Designing a helical minibinder against ribosomal protein eL18

This site asks a binder to cover scattered hydrophobic side chains while accommodating the glutamates, aspartate and arginines around them. The target is large ribosomal subunit protein eL18 from Methanosarcina mazei, and the binder is an 82-residue minibinder that meets it with two helices.

Target sequence: MGKKSLVKLTRKTNPRIVSLILTLKDRANVDSAPIWKDIAKRLEAPSRNYAAVNISKINRHTAENDVLLVPGKVLGAGLLDHPVTVAAVTFSESAVEKITEAGGKCLSVEEIMEANPKGSGIRIFR

Starting binder: SEEEEIYRYTKPIVIMFMKDYPKIEKELAEAKAEYAAGGKRKAFLEYLISEKKTRLRVLEYLLRKAFRAMAEYLEKKARNGQ

Predicted complex (target, then binder):
């Protein structure tokens, strides 16, 4: 994260999002992983523009054991019939239950950055 | 200047740490207590506990990095005679 970008970040009211953006930009540089910079840029936009992805869309567009990242919220509508690893900014409670019941895993964006610093093999959902 | 950039980077991180770190600690303690009490939200609480722990580590990392940059700048200035 560039030092000049802090002025724009002070306009966000959610302190978790501020720290997340700073960390994503830092990790993009430290680990030479442009995926984190791309995610940070999406999260700098107004929160109304963040992704909102239902379980049904995940089910239709993933295969068993895929790893995906939603730069936004995962919602609980629909059914999931195979295990996937899903990272997101937030999850509804029902989304976590459905992903876990299908044998999958829920991670925060912060967690997947720690586990996979290069971001290899991660699919970005809208 | 380099000094202005370092202070502009460090100050918001310190403020964020001072405001948010104790709040996250409280939220983590509450989630752990509910998880220990049992109930229907087990999977969601496991996710929340892990997410809160990771956020504490993120804030600690950001703070250490900011202070390291500040310390390195001040030492450089002292060695160069201002």
């Amino acid at each position: 994260m560039g030092k000049k970008s802090l002025v724009k970040l002070t306009r966000k009211t959610n302190p978790r999002i501020v720290s997340l953006i700073l960390t994503l930009k830092d990790r993009a540089n430290v680990d030479s992983a442009p995926i984190w910079k791309d995610i940070a840029k999406r999260l700098e936009a107004p929160s109304r523009n963040y992704a909102a992805v239902n379980i049904s869309k995940i089910n239709r567009h993933t295969a068993e054991n895929d790893v995906l990242l939603v730069p936004g919220k995962v919602l609980g509508a629909g059914l999931l019939d195979h295990p996937v690893t899903v990272a997101a900014v937030t999850f509804s409670e029902s989304a976590v239950e459905k992903i876990t019941e299908a044998g999958g895993k829920c991670l925060s964006v912060e967690e997947i950055m720690e586990a996979n610093p290069k971001g290899s093999g991660i699919r970005i959902f809208r | 200047s380099e000094e202005e950039e370092i202070y502009r980077y460090t100050k918001p991180i310190v403020i964020m740490f001072m405001k948010d770190y104790p709040k996250i600690e409280k939220e983590l303690a509450e989630a752990k207590a509910e998880y220990a009490a049992g109930g229907k939200r087990k999977a969601f609480l496991e996710y929340l506990i892990s997410e809160k722990k990771t956020r504490l580590r993120v804030l600690e990392y950001l703070l250490r990095k900011a202070f390291r940059a500040m310390a390195e700048y001040l030492e450089k200035k002292a060695r160069n005679g201002q």

All structures and outcomes here are computed rather than measured, with each verdict reflecting how a structure prediction model rates the interface. Residues belong to the binder unless labelled as the target's.

1. The first variant combines F44Y, S50R, K65M and A69P. F44 rests on target E93 and V96, S50 hydrogen-bonds to target E111, K65 pairs with target D26, and A69 has no stable partner. Predicted binding is unchanged. R50 reaches target E111 and the target's C106 backbone while M65 gives up a salt bridge, so gains and losses may cancel.

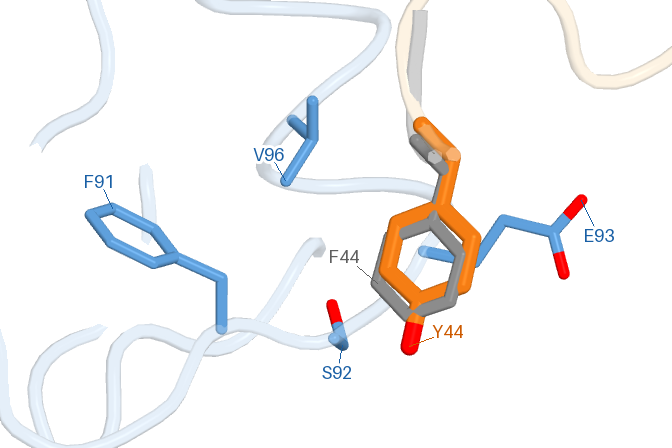
F44Y beside target F91, E93 and V96, with the old side chain gray, the new one orange and target residues blue. Only one of the repeated predictions is pictured each time, with dashes for its possible hydrogen bonds; only those that persist from model to model count as bonds in the text.

2. E5Q, R41Y, R55E and L62Y replace salt bridges to target K3 and E93 and packing against target R16, S19 and L22. Predicted affinity stays level. Y62 hydrogen-bonds to target L22, T23 and D26, perhaps offsetting the lost ion pairs.

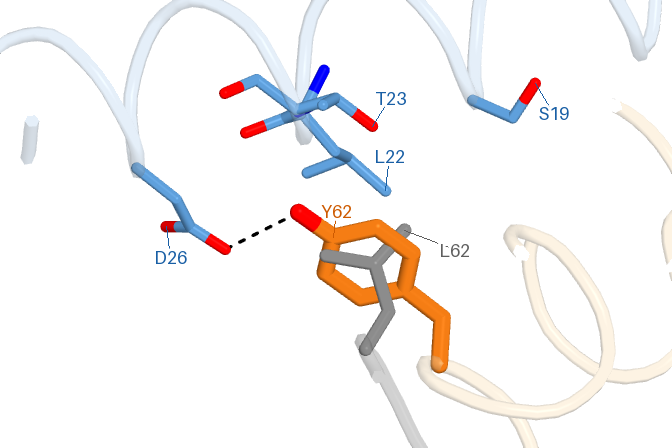
L62Y with target S19, L22, T23 and D26.

3. Next come R41N, Y47R, S50H and L62I. Y47 lies against target F91, V96, C106 and L107, while the others touch target E93, E111, S19 and L22. The variant is far less likely to bind, by the model, which finds no reliable placement. Putting charge on a hydrophobic patch is one plausible cause.

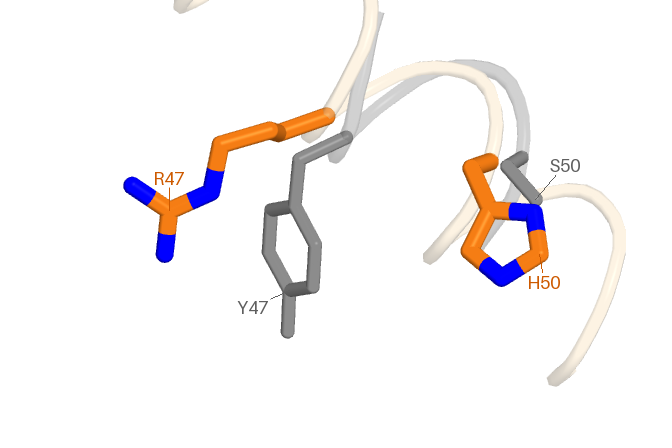
Y47R and S50H, with the old binder overlaid on the new pose.

4. E51L replaces a glutamate that pairs with target R16 and touches target S108. Predicted affinity is higher, and this becomes the working design. L51 packs against target R16. Shedding a charge near target E110 and E111 might help, though the contacts do not settle the reason.

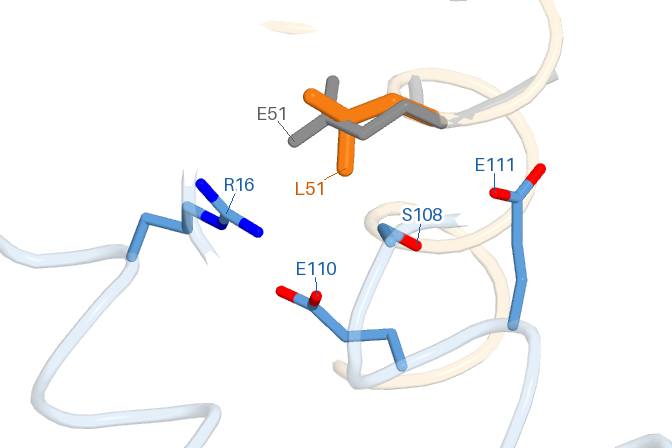
E51L among target R16, S108, E110 and E111.

5. F44Y, now alone, adds a hydroxyl to the ring on target E93 and V96. Predicted binding holds steady. Tyrosine keeps the same partners, suggesting the hydroxyl adds little.

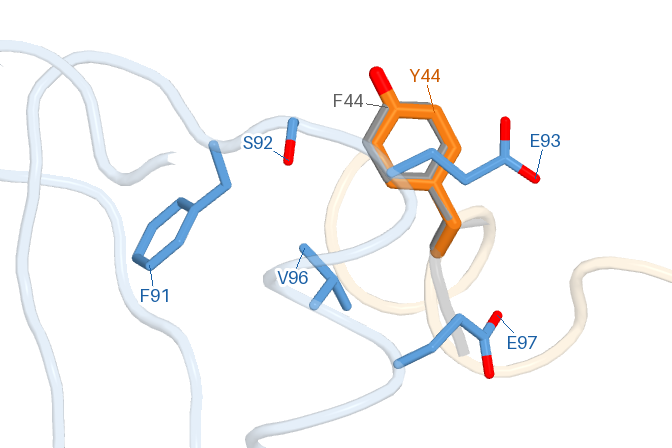
F44Y near target E93, V96 and E97.

6. R41S, S50H, T54R and R55Y alter residues touching target E93, E111, E110 and R16. The result is inferior by the score. S41 and Y55 gain hydrogen bonds, but H50 only grazes target E111. R54 extends to target E114 and may displace R57, whose salt bridge there disappears.

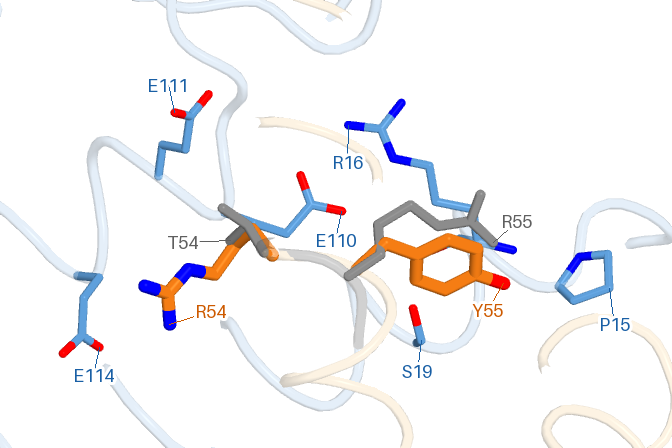
T54R and R55Y with target R16, E110, E111 and E114.

7. R8Y replaces an arginine that just brushes target L6. Predicted affinity is about the same. Y8 leans on target K3, apparently too peripheral a contact to matter much.

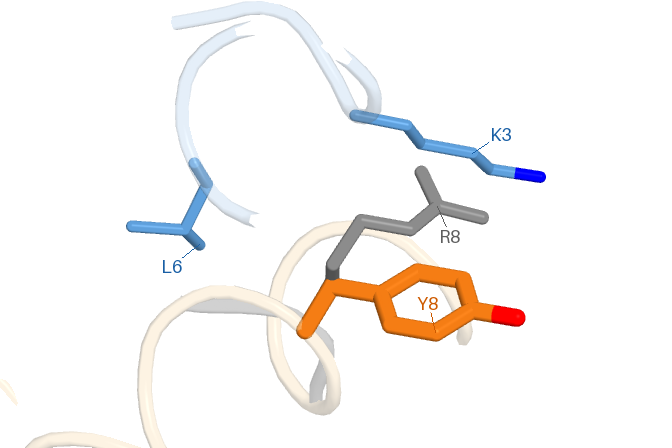
R8Y beside target K3 and L6.

8. Y9V, K40N, Y47V and Y61A come together. Y9 and K40 make little contact, but Y47 covers target F91, V96 and C106, and Y61 hydrogen-bonds to target D26. Predicted binding is sharply reduced, and the model cannot place the binder with confidence. Valine and alanine are probably too short to replace the interface rings.

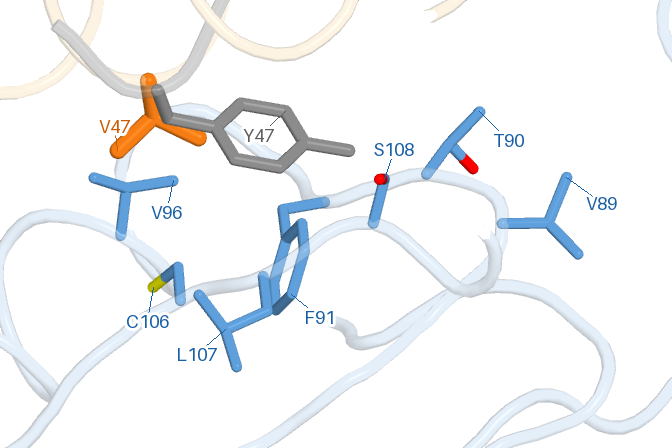
Y47V with target F91, V96, C106 and L107.

9. This variant carries Y9P, M16W, Y47E and Y61H. M16 sits on target V18 and S19, and the tyrosines start as just described. Predicted affinity is much lower. The binder docks differently, with E47 paired to target R16 and W16 on target E101 and G103. Charge at position 47 or a helix-disrupting proline could each undermine the original fit.

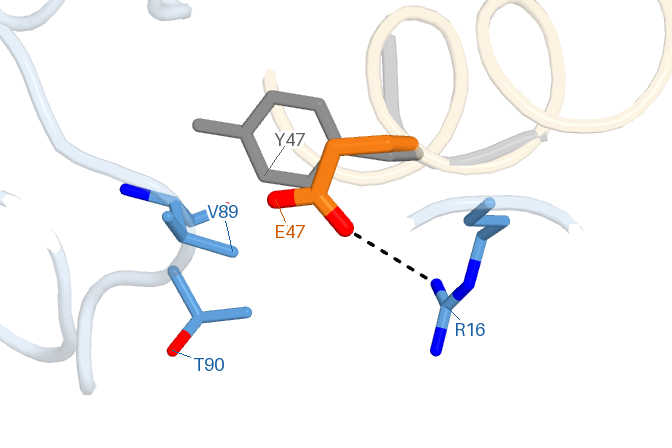
Y47E near target R16, V89 and T90, with the old binder overlaid on the new pose.

10. Y61R removes a ring that packs against target D26 and R27 and hydrogen-bonds to the former. The model finds binding about equally likely. R61 pairs with target E114, possibly compensating for the lost bond and for repulsion from target R27.

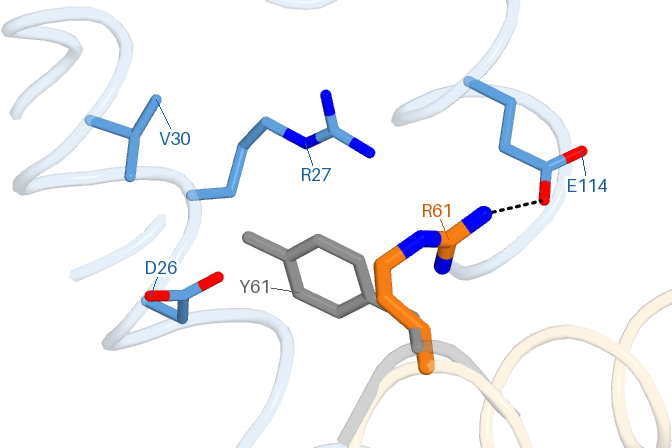
Y61R among target D26, R27, V30 and E114.

11. S50R, T54A, R55E and K65R are combined. S50 and T54 touch target E111, T54 also meets target E110, R55 faces the like-charged target R16, and K65 pairs with target D26. Predicted binding is slightly improved, and all four changes carry forward. R50 bridges to target E111 and hydrogen-bonds to the target's C106 backbone, E55 pairs with target R16, and R65 keeps the existing bridge. Better charge matching may help, tempered by E55 lying near target E110.

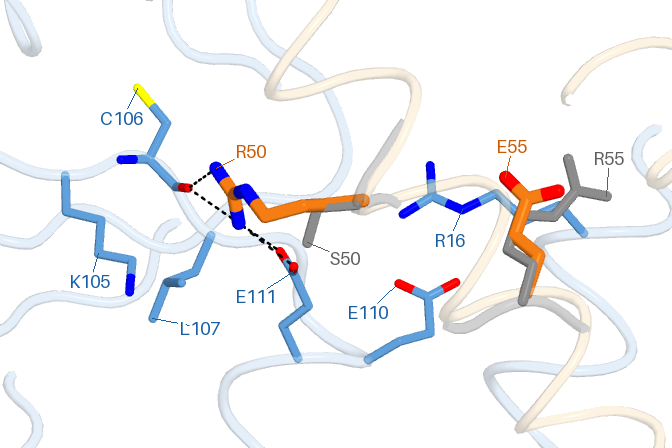
R55E and S50R with target R16, C106, E110 and E111.

12. R8Y, A31L, V58I and R65I follow. R8 and A31 make little or no contact, V58 touches target S19 and E110, and R65 pairs with target D26. Predicted affinity hardly moves. Y8 engages target L6 and V7 and I58 adds target T23, perhaps balancing the bridge lost at position 65.

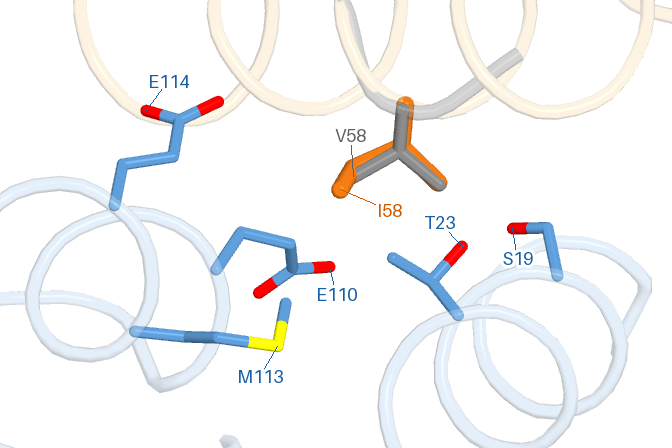
V58I near target S19, T23 and E110.

13. P12F, A31L and F44M change a proline on target L6, an alanine off the interface and the ring on target E93 and V96. This variant is superior by the score and becomes the working design. F12 spans target L6, T10, V18 and L22, M44 keeps the old partners, and L31 has none. Wider packing or a steadier helix without proline could explain the gain, but no change is tested alone.

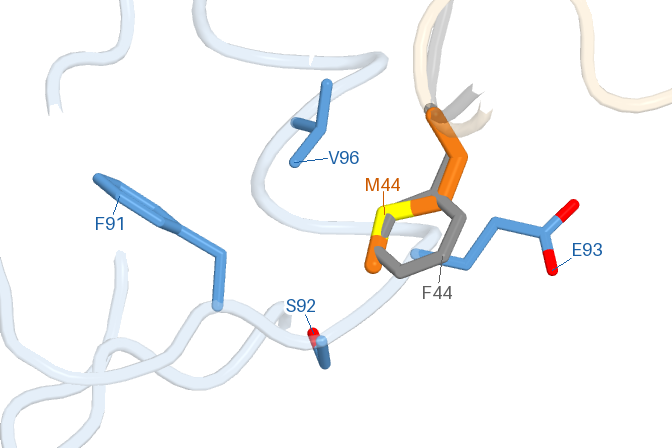
F44M beside target F91, E93 and V96.

14. R50S, E55R and R65K restore starting residues at positions paired with target E111, R16 and D26. Predicted binding is essentially unchanged. S50 hydrogen-bonds to target E111, K65 keeps its bridge, and R55 again faces a like charge, so the ion pairs at 50 and 55 seem to add little here.

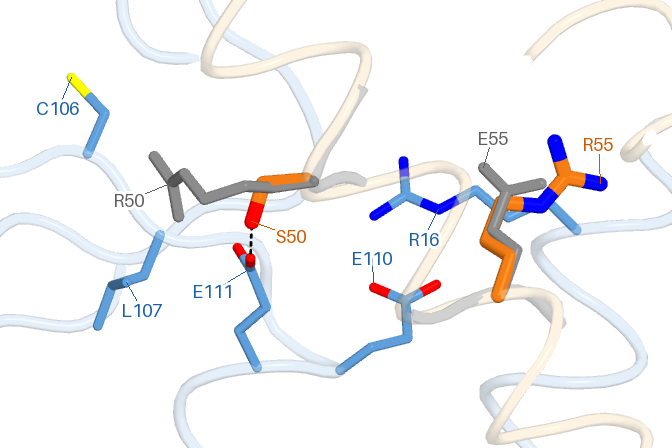
E55R and R50S with target R16, C106 and E111.

15. The next set is R8Q, M44L, Y61N and R65F. R8 touches target K3 and L6, M44 meets target E93 and V96, and Y61 and R65 both bond to target D26. Predicted affinity is lower. L44 loses target V96, Q8 and N61 largely disengage, and F65 offers only packing. Leaving target D26 without either polar partner may contribute.

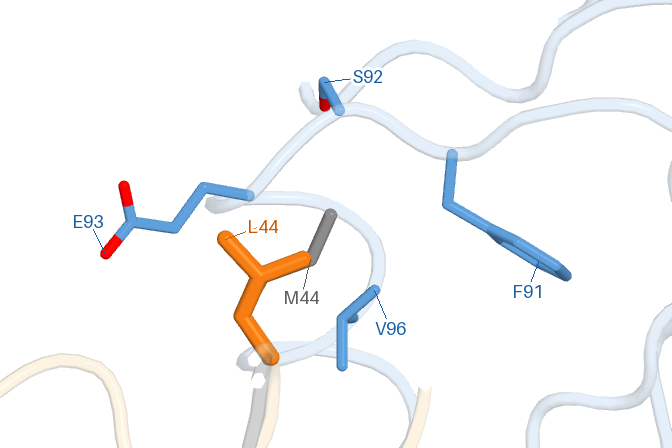
M44L near target F91, E93 and V96.

16. R8K, Y9W, M16Y and R50I alter first-helix contacts with target K3, L6, S19 and L22, plus R50's bonds to target C106 and E111. Binding is less likely, by the model. W9 gains packing, but K8 disengages, Y16 shifts to target P15 and V18, and I50 cannot make the polar bonds. Any of those three could be responsible.

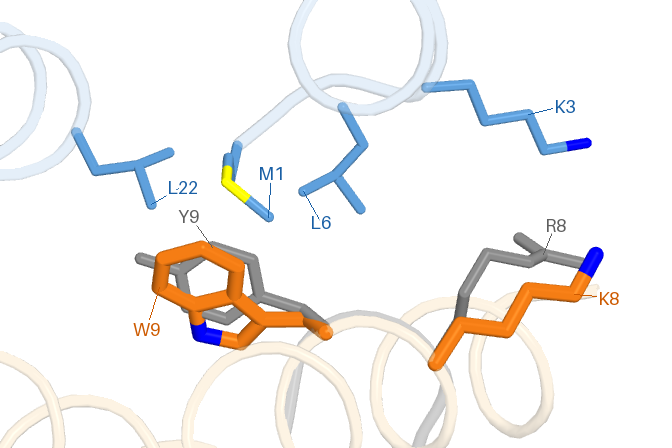
Y9W and R8K with target M1, K3, L6 and L22.

17. D20I, R41Y and Y47N replace a glancing contact with target P15, packing on target E93, and the ring on target F91, C106, L107 and S108. Predicted binding is greatly reduced, with no dependable pose. Losing the ring is the likeliest cause, since R41Y is tolerated in variant 2.

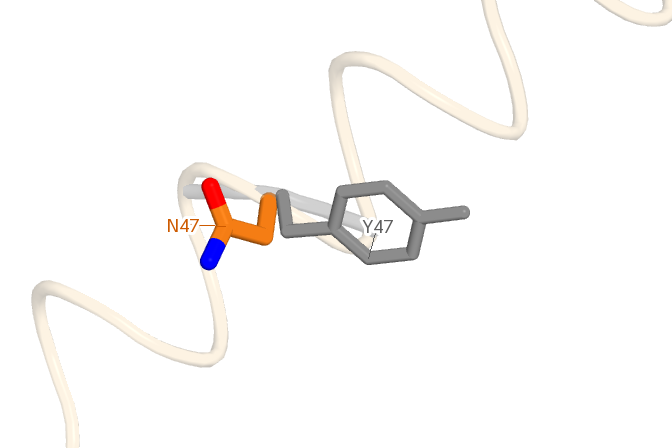
Y47N, with the old binder overlaid on the new pose.

18. R8Y, E55R and R65M change packing on target K3 and L6 and salt bridges to target R16 and D26. The variant is comparable by the score. Y8 preserves the packing while the bridges vanish, suggesting they are dispensable here.

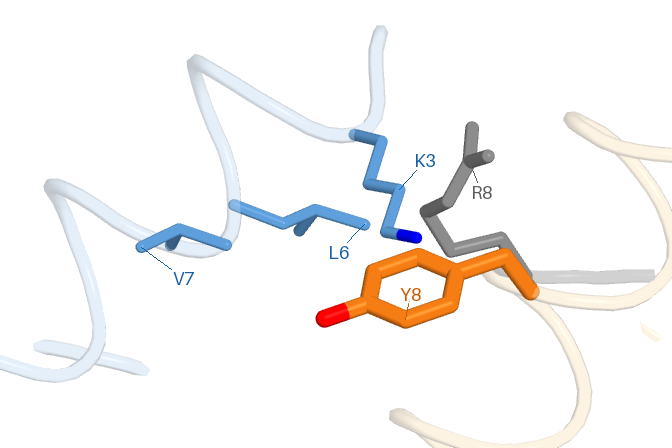
R8Y beside target K3, L6 and V7.

19. F12A, L51E and R65K replace the ring spanning target L6, T10, V18 and L22, the leucine on target R16 and the arginine paired with target D26. Predicted affinity is little changed. A12 touches only target L6, while E51 and K65 form salt bridges. The contacts do not explain this tolerance, but removing proline may matter more than adding phenylalanine, and leucine's advantage may depend on context.

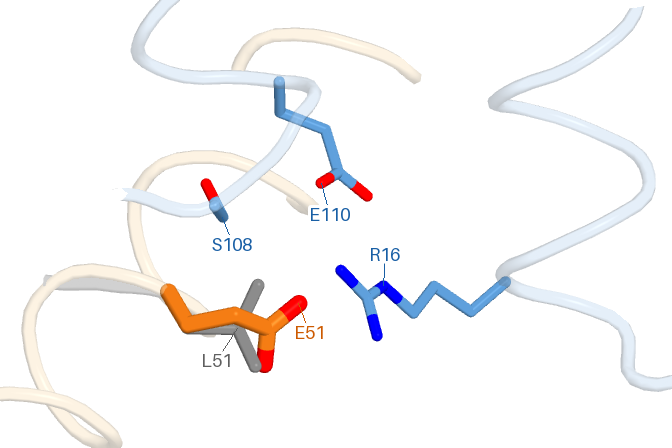
L51E with target R16, S108 and E110.

The best design is variant 13, carrying P12F, A31L, F44M, S50R, E51L, T54A, R55E and K65R. Its modelled interface is confident, and its predicted affinity is far higher than the starting binder's.

Final sequence: SEEEEIYRYTKFIVIMFMKDYPKIEKELAELKAEYAAGGKRKAMLEYLIRLKKAELRVLEYLLRRAFRAMAEYLEKKARNGQ

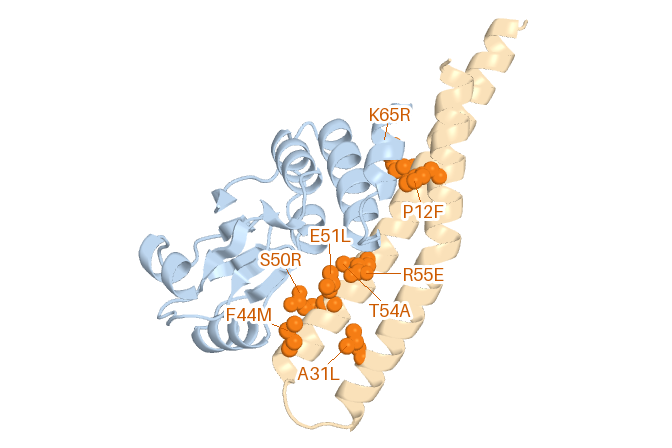
The final complex, with the target pale blue, the binder pale orange and side chains that differ from the start as orange spheres.

The predictions most consistently favor keeping tyrosine at binder position 47, against target F91, C106 and L107. Every variant with a charged or small residue there fares far worse, although each carries other changes too. They also favor hydrophobic coverage of target L6, V18 and L22, supplied by F12, M16 and L62, and methionine or an aromatic ring at 44 against target V96. Leucine at 51, beside target R16, gives the only gain from a single change, though a later combination reverses it without cost.

Around that packing, the model prefers a hydrogen-bonding serine or arginine at 50 for target E111, and a polar partner for target D26 at 61 or 65. Individual salt bridges at 55 and 65 appear optional. The things to avoid, by these predictions, are replacing Y47 with a small or charged residue, stripping the polar contacts from 61 and 65 together, and probably leaving proline at 12.